# Reading a nanobody interface on a DUF3168 protein

The starting design is a nanobody (VHH) that lays its CDR3 loop and part of its framework against strands of the target, a DUF3168 domain-containing protein from Alphaproteobacteria. Its CDR1 and CDR2 reach the neighbouring target loops.

Target sequence: MNLKADLRARLAADTAIAALVGNAVSWFEKNRADGYPCLILNTIEPGRDYTHEGPDGLDNPRIQFDCYGTTDVQADALALAVRDEMEGSGVWGGSRFGPGFLESENSFTEGEQDGGQRLYRVSLDFTFYHSAI

Starting design: EVQLVESGGGQVETGGSLRLSCQASGSTFSDYIMAWFRQRPGKEREFVATIRAGGGSPTYGSSVKGRFTISRDNAKSTVYLQMNSLKPEDTAVYYCYAFNPASDSWGQGTQVTVSS

Modelled complex:
């Protein structure tokens, strides 16, 4: 069990997030089978430091949550759901998650110039506590 | 389980200093990441500072960086927040937080009021 798998599972299991994106939660890039809206995760800072107490999986990572929608309302709704979920704590899989704190929030539009589908993105950077259990 | 009790809050003038303490009991303190959060009037709880179990690499919220210092004394099972150059927007209830694989815990909070 690792942080990436457990965080994805946590987000995909949240009722509000799932109502918006279904199972379309992915690390690094969107899966080809997924549509929009979707949620894409990237590590900004892994937050791993070891002490003389040893590497017991006690992390403080910073993760970027890219909330995509085909309208600004969809992107904003997904960002709100992610924000509400990440401020909580609990256990998913083999991981304990502590409360997250929002480091930054930025909004963008994409795809307009390439003749593709117009997309709205809200990017949230969260730092949170994580430990293997 | 760890139990957390904050102290050292109070009223202070702008530009002043306070030192908050958080005493831990009931578990091995050195196994926890420790943090301070605060809740300003009418605002959501926000991150202030955190310090890892081994004492390494503290990190700070952007609004307090350079003014606040988190430290810990594992022998006394205590985490501290030294708050310097205080401003009215630092007025808040300050909460101690502890996290490890087994559990997480919050203190009850201590009020800090910064007057002009």
């Amino acid at each position: 069990m690792n942080l990436k798998a457990d965080l994805r599972a946590r987000l995909a299991a949240d009722t509000a997030i799932a109502a918006l994106v279904g199972n379309a939660v992915s690390w690094f890039e969107k899966n080809r089978a997924d549509g929009y809206p979707c949620l894409i995760l990237n590590t900004i800072e892994p937050g791993r430091d070891y002490t003389h107490e040893g590497p017991d999986g006690l992390d403080n990572p910073r993760i970027q949550f890219d909330c995509y929608g085909t309208t600004d309302v969809q992107a904003d709704a997904l960002a709100l759901a992610v924000r509400d979920e990440m401020e909580g704590s609990g256990v998913w899989g083999g991981s304990r998650f502590g409360p997250g704190f929002l480091e930054s929030e930025n909004s963008f539009t994409e795809g307009e110039q390439d003749g593709g589908q117009r997309l709205y993105r809200v990017s949230l950077d969260f730092t949170f506590y994580h430990s293997a259990i | 389980e760890v139990q957390l009790v904050e102290s050292g809050g109070g009223q202070v003038e702008t530009g002043g200093s306070l030192r908050l303490s958080c005493q831990a009991s009931g578990s091995t303190f050195s196994d926890y990441i420790m943090a301070w959060f605060r809740q300003r009037p009418g605002k959501e709880r926000e991150f202030v500072a955190t310090i890892r179990a081994g004492g390494g690499s503290p990190t700070y919220g952007s609004s307090v960086k350079g003014r606040f210092t988190i430290s810990r004394d594992n022998a006394k099972s205590t985490v501290y927040l030294q708050m310097n150059s205080l401003k009215p927007e630092d007025t808040a209830v300050y909460y101690c937080y502890a996290f490890n694989p087994a559990s997480d815990s919050w203190g009850q909070g201590t009020q800090v009021t910064v007057s002009s």

Residues are numbered sequentially along each chain, not by an antibody scheme. Every structure and outcome here comes from computer modelling, with no laboratory measurement behind it.

Binder Ile33, Phe37, Thr50, Tyr97 and Phe99 gather around target Tyr129, and binder Phe37 and Phe47 rest on target Phe101. In CDR2, Arg52 forms a salt bridge with target Asp49. Each candidate is built from the best design so far, the incumbent, and compared with it.

## The surface around target Tyr129 and Leu58

Would the variant with Ser30Lys and Phe99Tyr be expected to bind less well than the starting design?

Result: Yes, far weaker binding is predicted, and the candidate is dropped. Binder Ser30, in CDR1, has no steady target contact, whereas Phe99, in CDR3, lies against target Arg96 to Gly98 and Tyr129 to Ser131. An added hydroxyl could be awkward in so enclosed a spot. The candidate has no reliable pose, however, and neither replacement can be singled out.

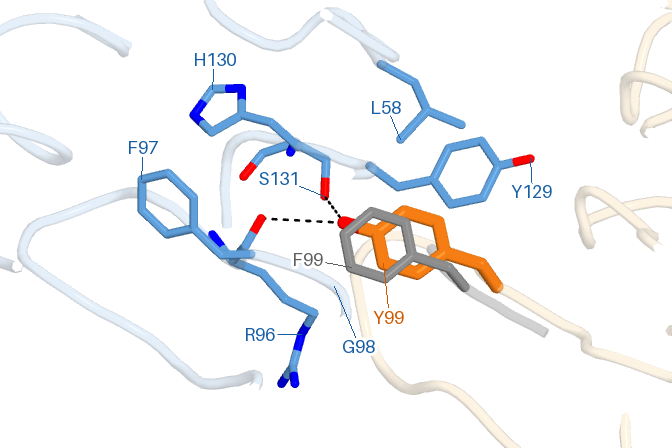
Phe99Tyr near target Arg96, Tyr129 and Ser131, with the old side chain in gray, the new one in orange and target residues in blue. Throughout, dashed lines are the polar contacts of just the one model drawn; the text goes by what most predictions agree on, which may be fewer bonds.

Should Thr50Lys with Ser103Thr be avoided?

Result: Yes, predicted binding drops sharply. Binder Thr50, in CDR2, both packs against target Tyr129 and hydrogen-bonds to it, while Ser103, in CDR3, only grazes target Arg96. A long, charged lysine seems a poor substitute for a compact threonine beside that ring. This remains an inference, since the replacements come together and no dependable pose emerges.

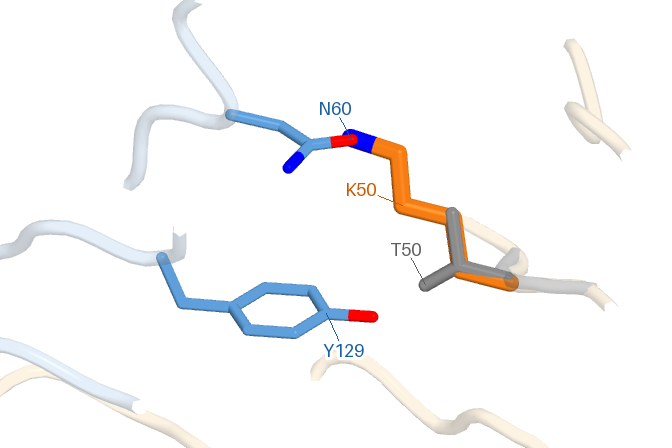
Thr50Lys overlaid on the earlier design's pose, with target Asn60 and Tyr129.

Assuming a variant with Ile33Asn and Pro101Lys were built, would it beat the incumbent?

Result: Probably not; it is predicted to fall far short. Binder Ile33, in CDR1, covers target Leu58 and Tyr129. Pro101, in CDR3, rests on target Leu58, Ser131 and Ile133, and its backbone hydrogen-bonds to target Arg96. Both replacements put polar groups on largely nonpolar surface, but the model cannot place this candidate with confidence, so either could be responsible.

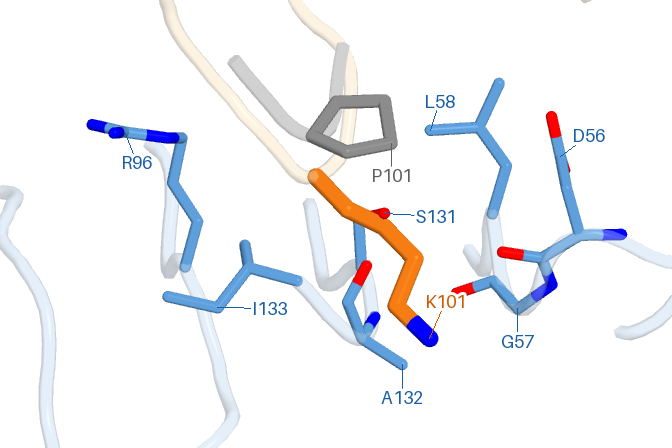
Pro101Lys overlaid on the earlier design's pose, near target Leu58, Arg96, Ser131 and Ile133.

Would the Pro101Arg variant be expected to bind less well than the incumbent?

Result: No; better binding is predicted, and it becomes the incumbent. Binder Arg101 gives up the proline's packing, keeps the backbone hydrogen bond to target Arg96 and adds a bond to the backbone of target Ala132. Its neighbour Asn100 now settles on target Leu58. Removing the proline ring may let the loop fit more comfortably. A positive charge is evidently acceptable here, which casts suspicion on Ile33Asn in the previous candidate.

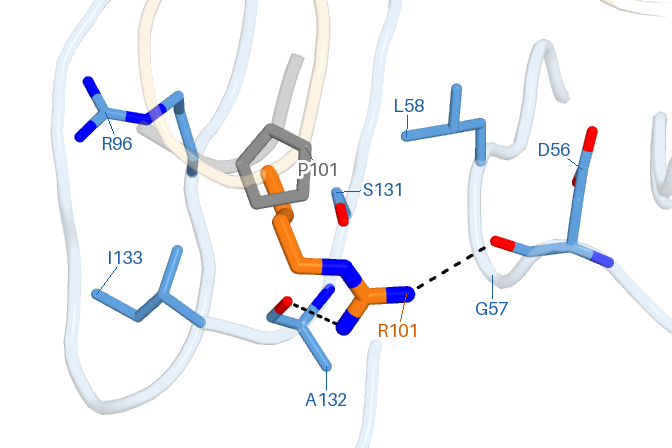
Pro101Arg with target Leu58, Arg96, Ser131, Ala132 and Ile133.

## CDR1, CDR2 and the rim

Should Tyr32Phe with Ala35Gln be avoided?

Result: Yes, predicted binding drops. In CDR1, Tyr32 brushes target Leu58, and Phe32 makes no steady contact. Ala35 scarcely reaches target Tyr129, whereas the longer Gln35 packs against it. Some packing is gained elsewhere too, but binder Thr50 loses its hydrogen bond to target Tyr129, and Arg52 loses its bond to target Gly47 and its packing on Asp49. The glutamine may disturb an already well-filled site, though it is not tested alone.

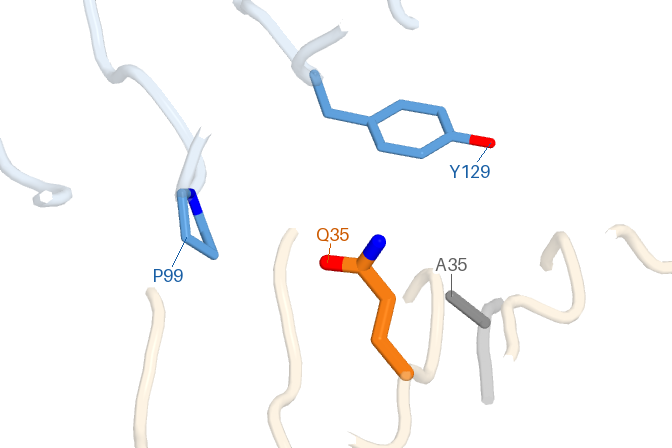
Ala35Gln beside target Pro99 and Tyr129.

Assuming the Ala53Ser variant were built, would it beat the incumbent?

Result: Probably not; they are predicted to be even, so the incumbent stays. Binder Ala53, in CDR2, lightly touches target Asp49 and Asp56. The serine hydroxyl suits this acidic loop and hydrogen-bonds to target Glu53, while binder Arg101 loses its bond to target Ala132. The changes may cancel, or such bonds may be worth little where water competes for them.

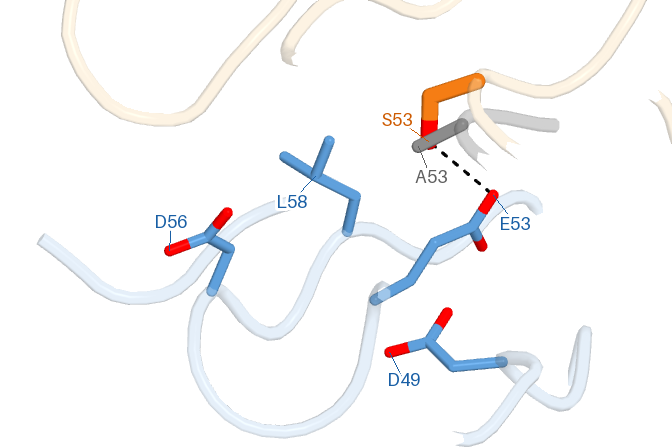
Ala53Ser with target Asp49, Glu53, Asp56 and Leu58.

Would the Gly56Trp variant be expected to bind less well than the incumbent?

Result: No, comparable binding is predicted, and the replacement is not kept. Neither glycine nor tryptophan at this CDR2 position makes a steady target contact. The large ring apparently has room, but little to hold.

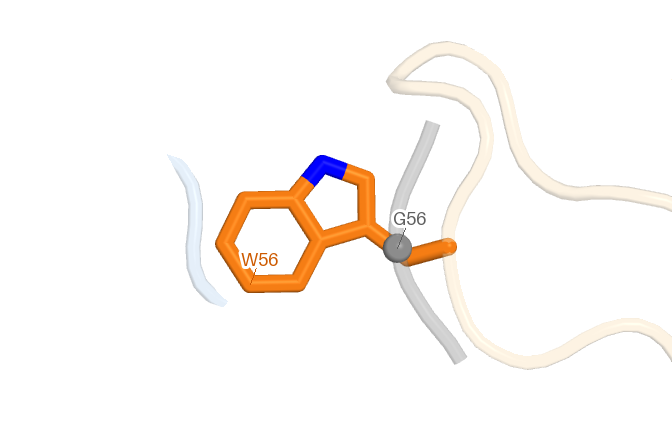
Gly56Trp, with no target residue close enough to be drawn.

Should Gly56Trp with Asp104Glu be avoided?

Result: Not necessarily; the pair is predicted to be neutral, and the incumbent stands. This time binder Trp56 reaches target Thr51. In CDR3, Asp104 only skims target Ser89 and Pro99 in the incumbent, while the longer Glu104 hydrogen-bonds to Ser89. These added contacts at the rim bring no evident gain.

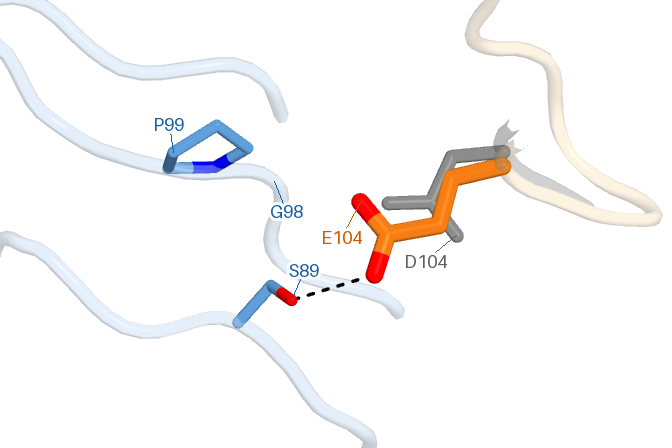
Asp104Glu with target Ser89, Gly98 and Pro99.

## CDR3 against the target strands

Assuming the Asn100Pro variant were built, would it beat the incumbent?

Result: Probably not; it is expected to fall far short. Binder Asn100 lies on target Leu58, between the closely engaged Phe99 and Arg101. Proline restricts the backbone and removes its amide hydrogen, so it may distort this stretch of CDR3. No trustworthy pose is available to confirm that.

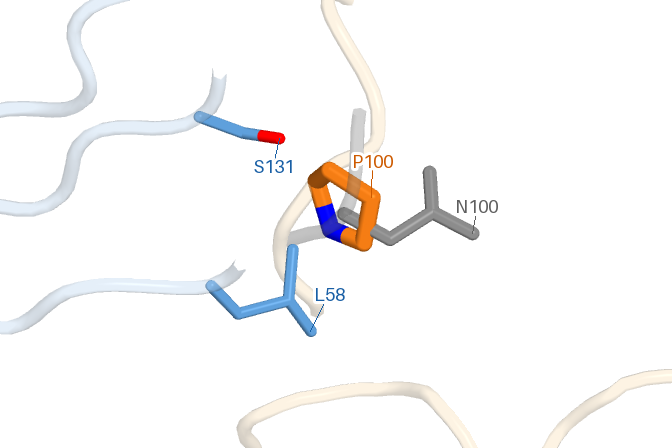
Asn100Pro overlaid on the earlier design's pose, with target Leu58 and Ser131.

Would the variant with Phe99Leu and Asn100Val be expected to bind less well than the incumbent?

Result: Yes, much weaker binding is predicted. Leucine lacks the flat face that binder Phe99 spreads across target Arg96, Gly98 and Tyr129 to Ser131. Valine, replacing the asparagine on target Leu58, branches close to the backbone and could constrain the loop. Both are plausible costs, but the model settles on no convincing pose.

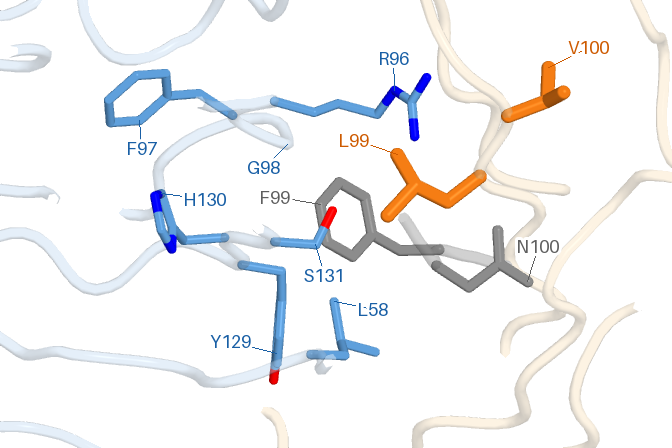
Phe99Leu and Asn100Val with target Leu58, Arg96, Tyr129 and Ser131.

Should Arg52Ser with Phe99Tyr be avoided?

Result: Yes, predicted binding falls steeply. Binder Ser52 packs on and hydrogen-bonds to target Asp49, but lacks the arginine's bonds to the backbone of target Gly47 and Arg48. Tyr99 keeps the ring's packing, adds target Leu58 and hydrogen-bonds to target Arg96 and Ser131, while binder Asp104 gains a salt bridge to Arg96. Meanwhile binder Thr50, Arg101 and Ala102 each lose a contact.

The contacts do not readily explain so large a fall. Both candidates carrying Tyr99 fare badly, although each has another replacement.

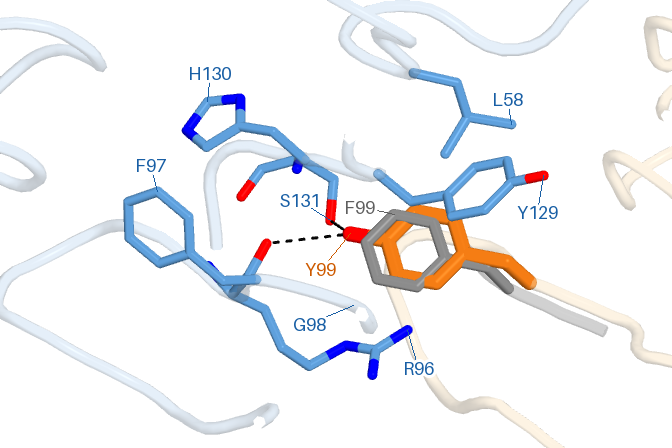
Phe99Tyr with target Leu58, Arg96, Tyr129 and Ser131.

Assuming a variant with Phe99Leu alone were built, would it beat the incumbent?

Result: Probably not; the prediction puts it far behind. Binder Leu99 reaches target Leu58 and Tyr129 but no longer Arg96, Gly98, His130 or Ser131. The pose shifts: binder Ile33 and Ala53 find the target loop at Pro55 and Asp56, while binder Tyr97 comes off target Tyr129 and Asn100 off Leu58. Being hydrophobic is apparently not enough, and the breadth of the phenyl ring seems to anchor the pose.

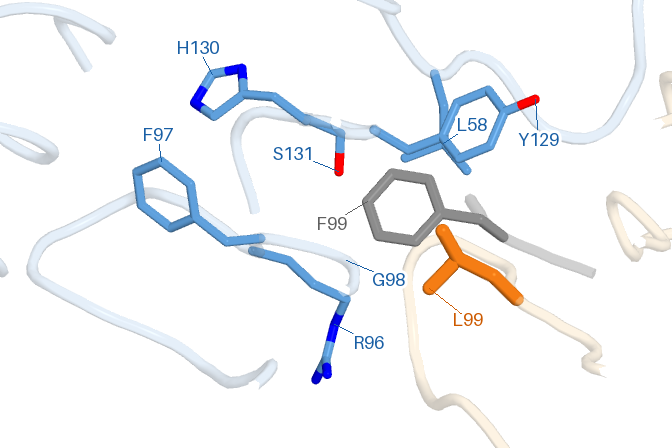
Phe99Leu with target Leu58, Arg96, Gly98 and Tyr129 to Ser131.

## CDR2 and the flanks of CDR3

Would the variant with Arg52Met and Ala53Ser be expected to bind less well than the incumbent?

Result: No; better binding is predicted, and this candidate takes over, retaining Arg101. Binder Met52 trades the arginine's contacts with target Gly47 to Asp49 for packing on target Asn60. Ser53 just brushes target Leu58, and binder Arg101 loses its bond to target Ala132.

Because Ala53Ser alone is neutral, methionine is the likelier source of the gain. A long, uncharged side chain may pack here without the cost of stripping water from arginine, while the serine tried earlier may be too short.

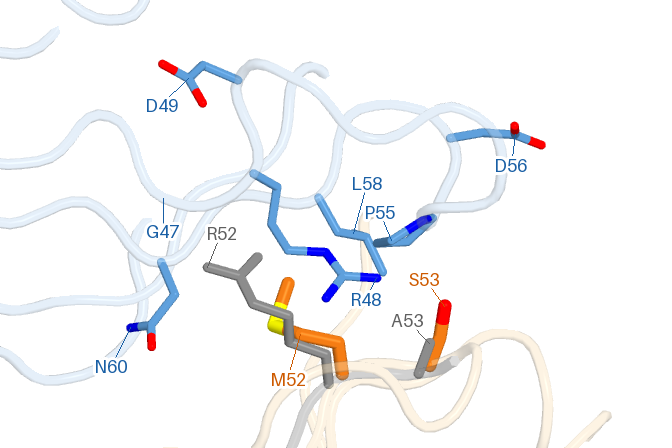
Arg52Met and Ala53Ser with target Gly47, Asp49, Leu58 and Asn60.

Should Ser53Gly with Tyr97Trp be avoided?

Result: Yes, a large drop in binding is predicted. Binder Ser53 makes only glancing contact with target Leu58, but Tyr97, in CDR3, packs against target Pro99 and Tyr129. Tryptophan may be too bulky there, and glycine may loosen CDR2. Without a reliable pose, both explanations stay open.

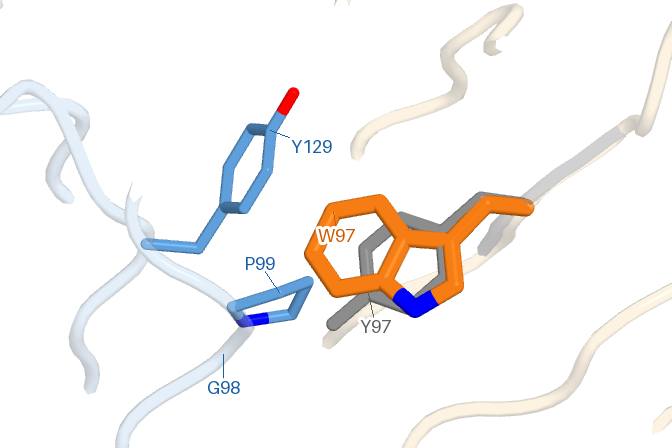
Tyr97Trp overlaid on the earlier design's pose, with target Gly98, Pro99 and Tyr129.

Assuming a variant with Ser103Gly and Asp104Glu were built, would it beat the incumbent?

Result: Most likely, yes; it is predicted to bind better and becomes the incumbent. Binder Gly103, like the serine, only grazes target Arg96, while Glu104 turns the aspartate's faint contacts into a hydrogen bond with target Ser89. Farther away, binder Asp31 gains packing on target Pro55, Met52 reaches target Asp59, and the Gly54 backbone bonds to target Asp49. Binder Ala102 and Trp106 lose their contacts with target Arg96 and Pro99, respectively.

Glu104 makes the same bond in an earlier, neutral candidate, so that bond alone is an unlikely explanation. Glycine's flexibility may help the binder settle, but neither replacement is isolated.

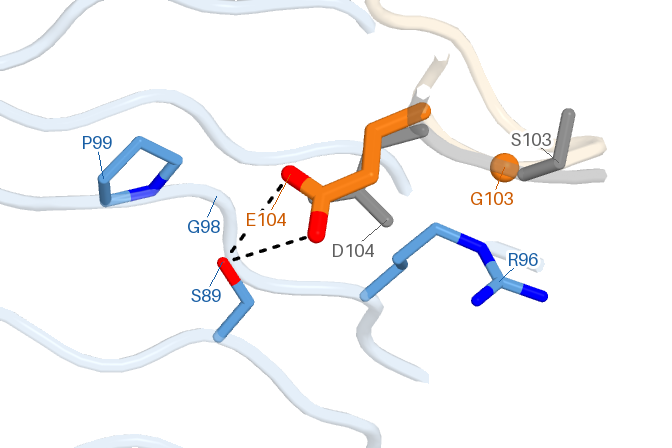
Ser103Gly and Asp104Glu with target Ser89, Arg96, Gly98 and Pro99.

Would the variant with Asp31Gly and Tyr97Asp be expected to bind less well than the incumbent?

Result: Yes, far weaker binding is predicted, and the incumbent remains. Glycine removes the CDR1 side chain that rests on target Pro55. Aspartate puts a small, charged group where binder Tyr97 covers target Pro99 and Tyr129. The second change looks more costly chemically, but the pose is too uncertain to separate them.

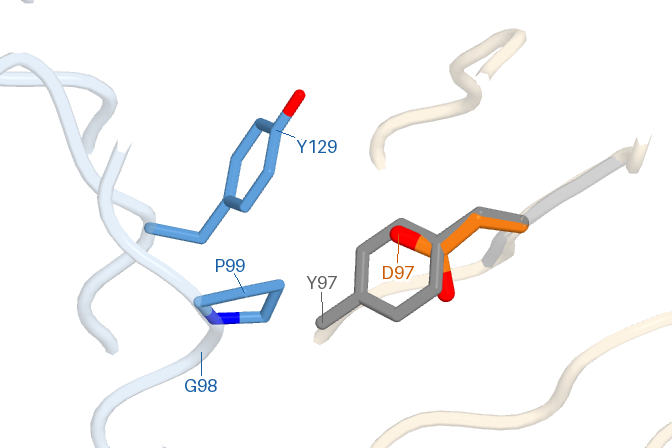
Tyr97Asp overlaid on the earlier design's pose, with target Gly98, Pro99 and Tyr129.

## What the target asks of a binder

The best design carries Arg52Met, Ala53Ser, Pro101Arg, Ser103Gly and Asp104Glu. Its interface is modelled with confidence, and it is predicted to bind far better than the starting design.

Final design: EVQLVESGGGQVETGGSLRLSCQASGSTFSDYIMAWFRQRPGKEREFVATIMSGGGSPTYGSSVKGRFTISRDNAKSTVYLQMNSLKPEDTAVYYCYAFNRAGESWGQGTQVTVSS

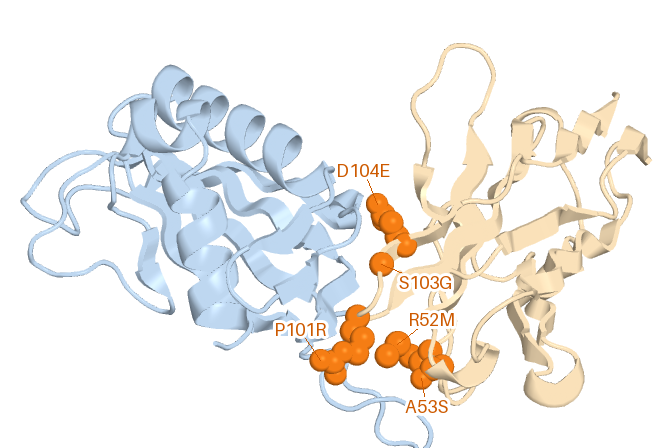
The whole final complex, with the target in pale blue, the binder in pale orange and side chains that differ from the start as orange spheres.

The predictions favor a close-fitting, largely nonpolar collar around target Tyr129. The clearest requirement is phenylalanine at binder position 99. Hydrophobic Ile33, compact Thr50 and aromatic Tyr97 also look worth keeping, though they are changed only in pairs. Framework Phe37 and Phe47 cover target Phe101 in both the starting and final designs, but are untested.

Around this core, the predictions favor arginine over proline at binder position 101, with its backbone bonded to target Arg96 and Ser131 and packing on Ile133. They also favor Met52, alongside Ser53, against target Asp49, Asp59 and Asn60, and flexible Gly103 paired with a Glu104 that reaches target Ser89.

They argue against leucine at binder position 99, proline at 100 and, less certainly, tyrosine at 99 or added bulk or charge around target Tyr129. Extra contacts at the rim, such as those from binder Ser53 or Trp56, are predicted to offer little by themselves.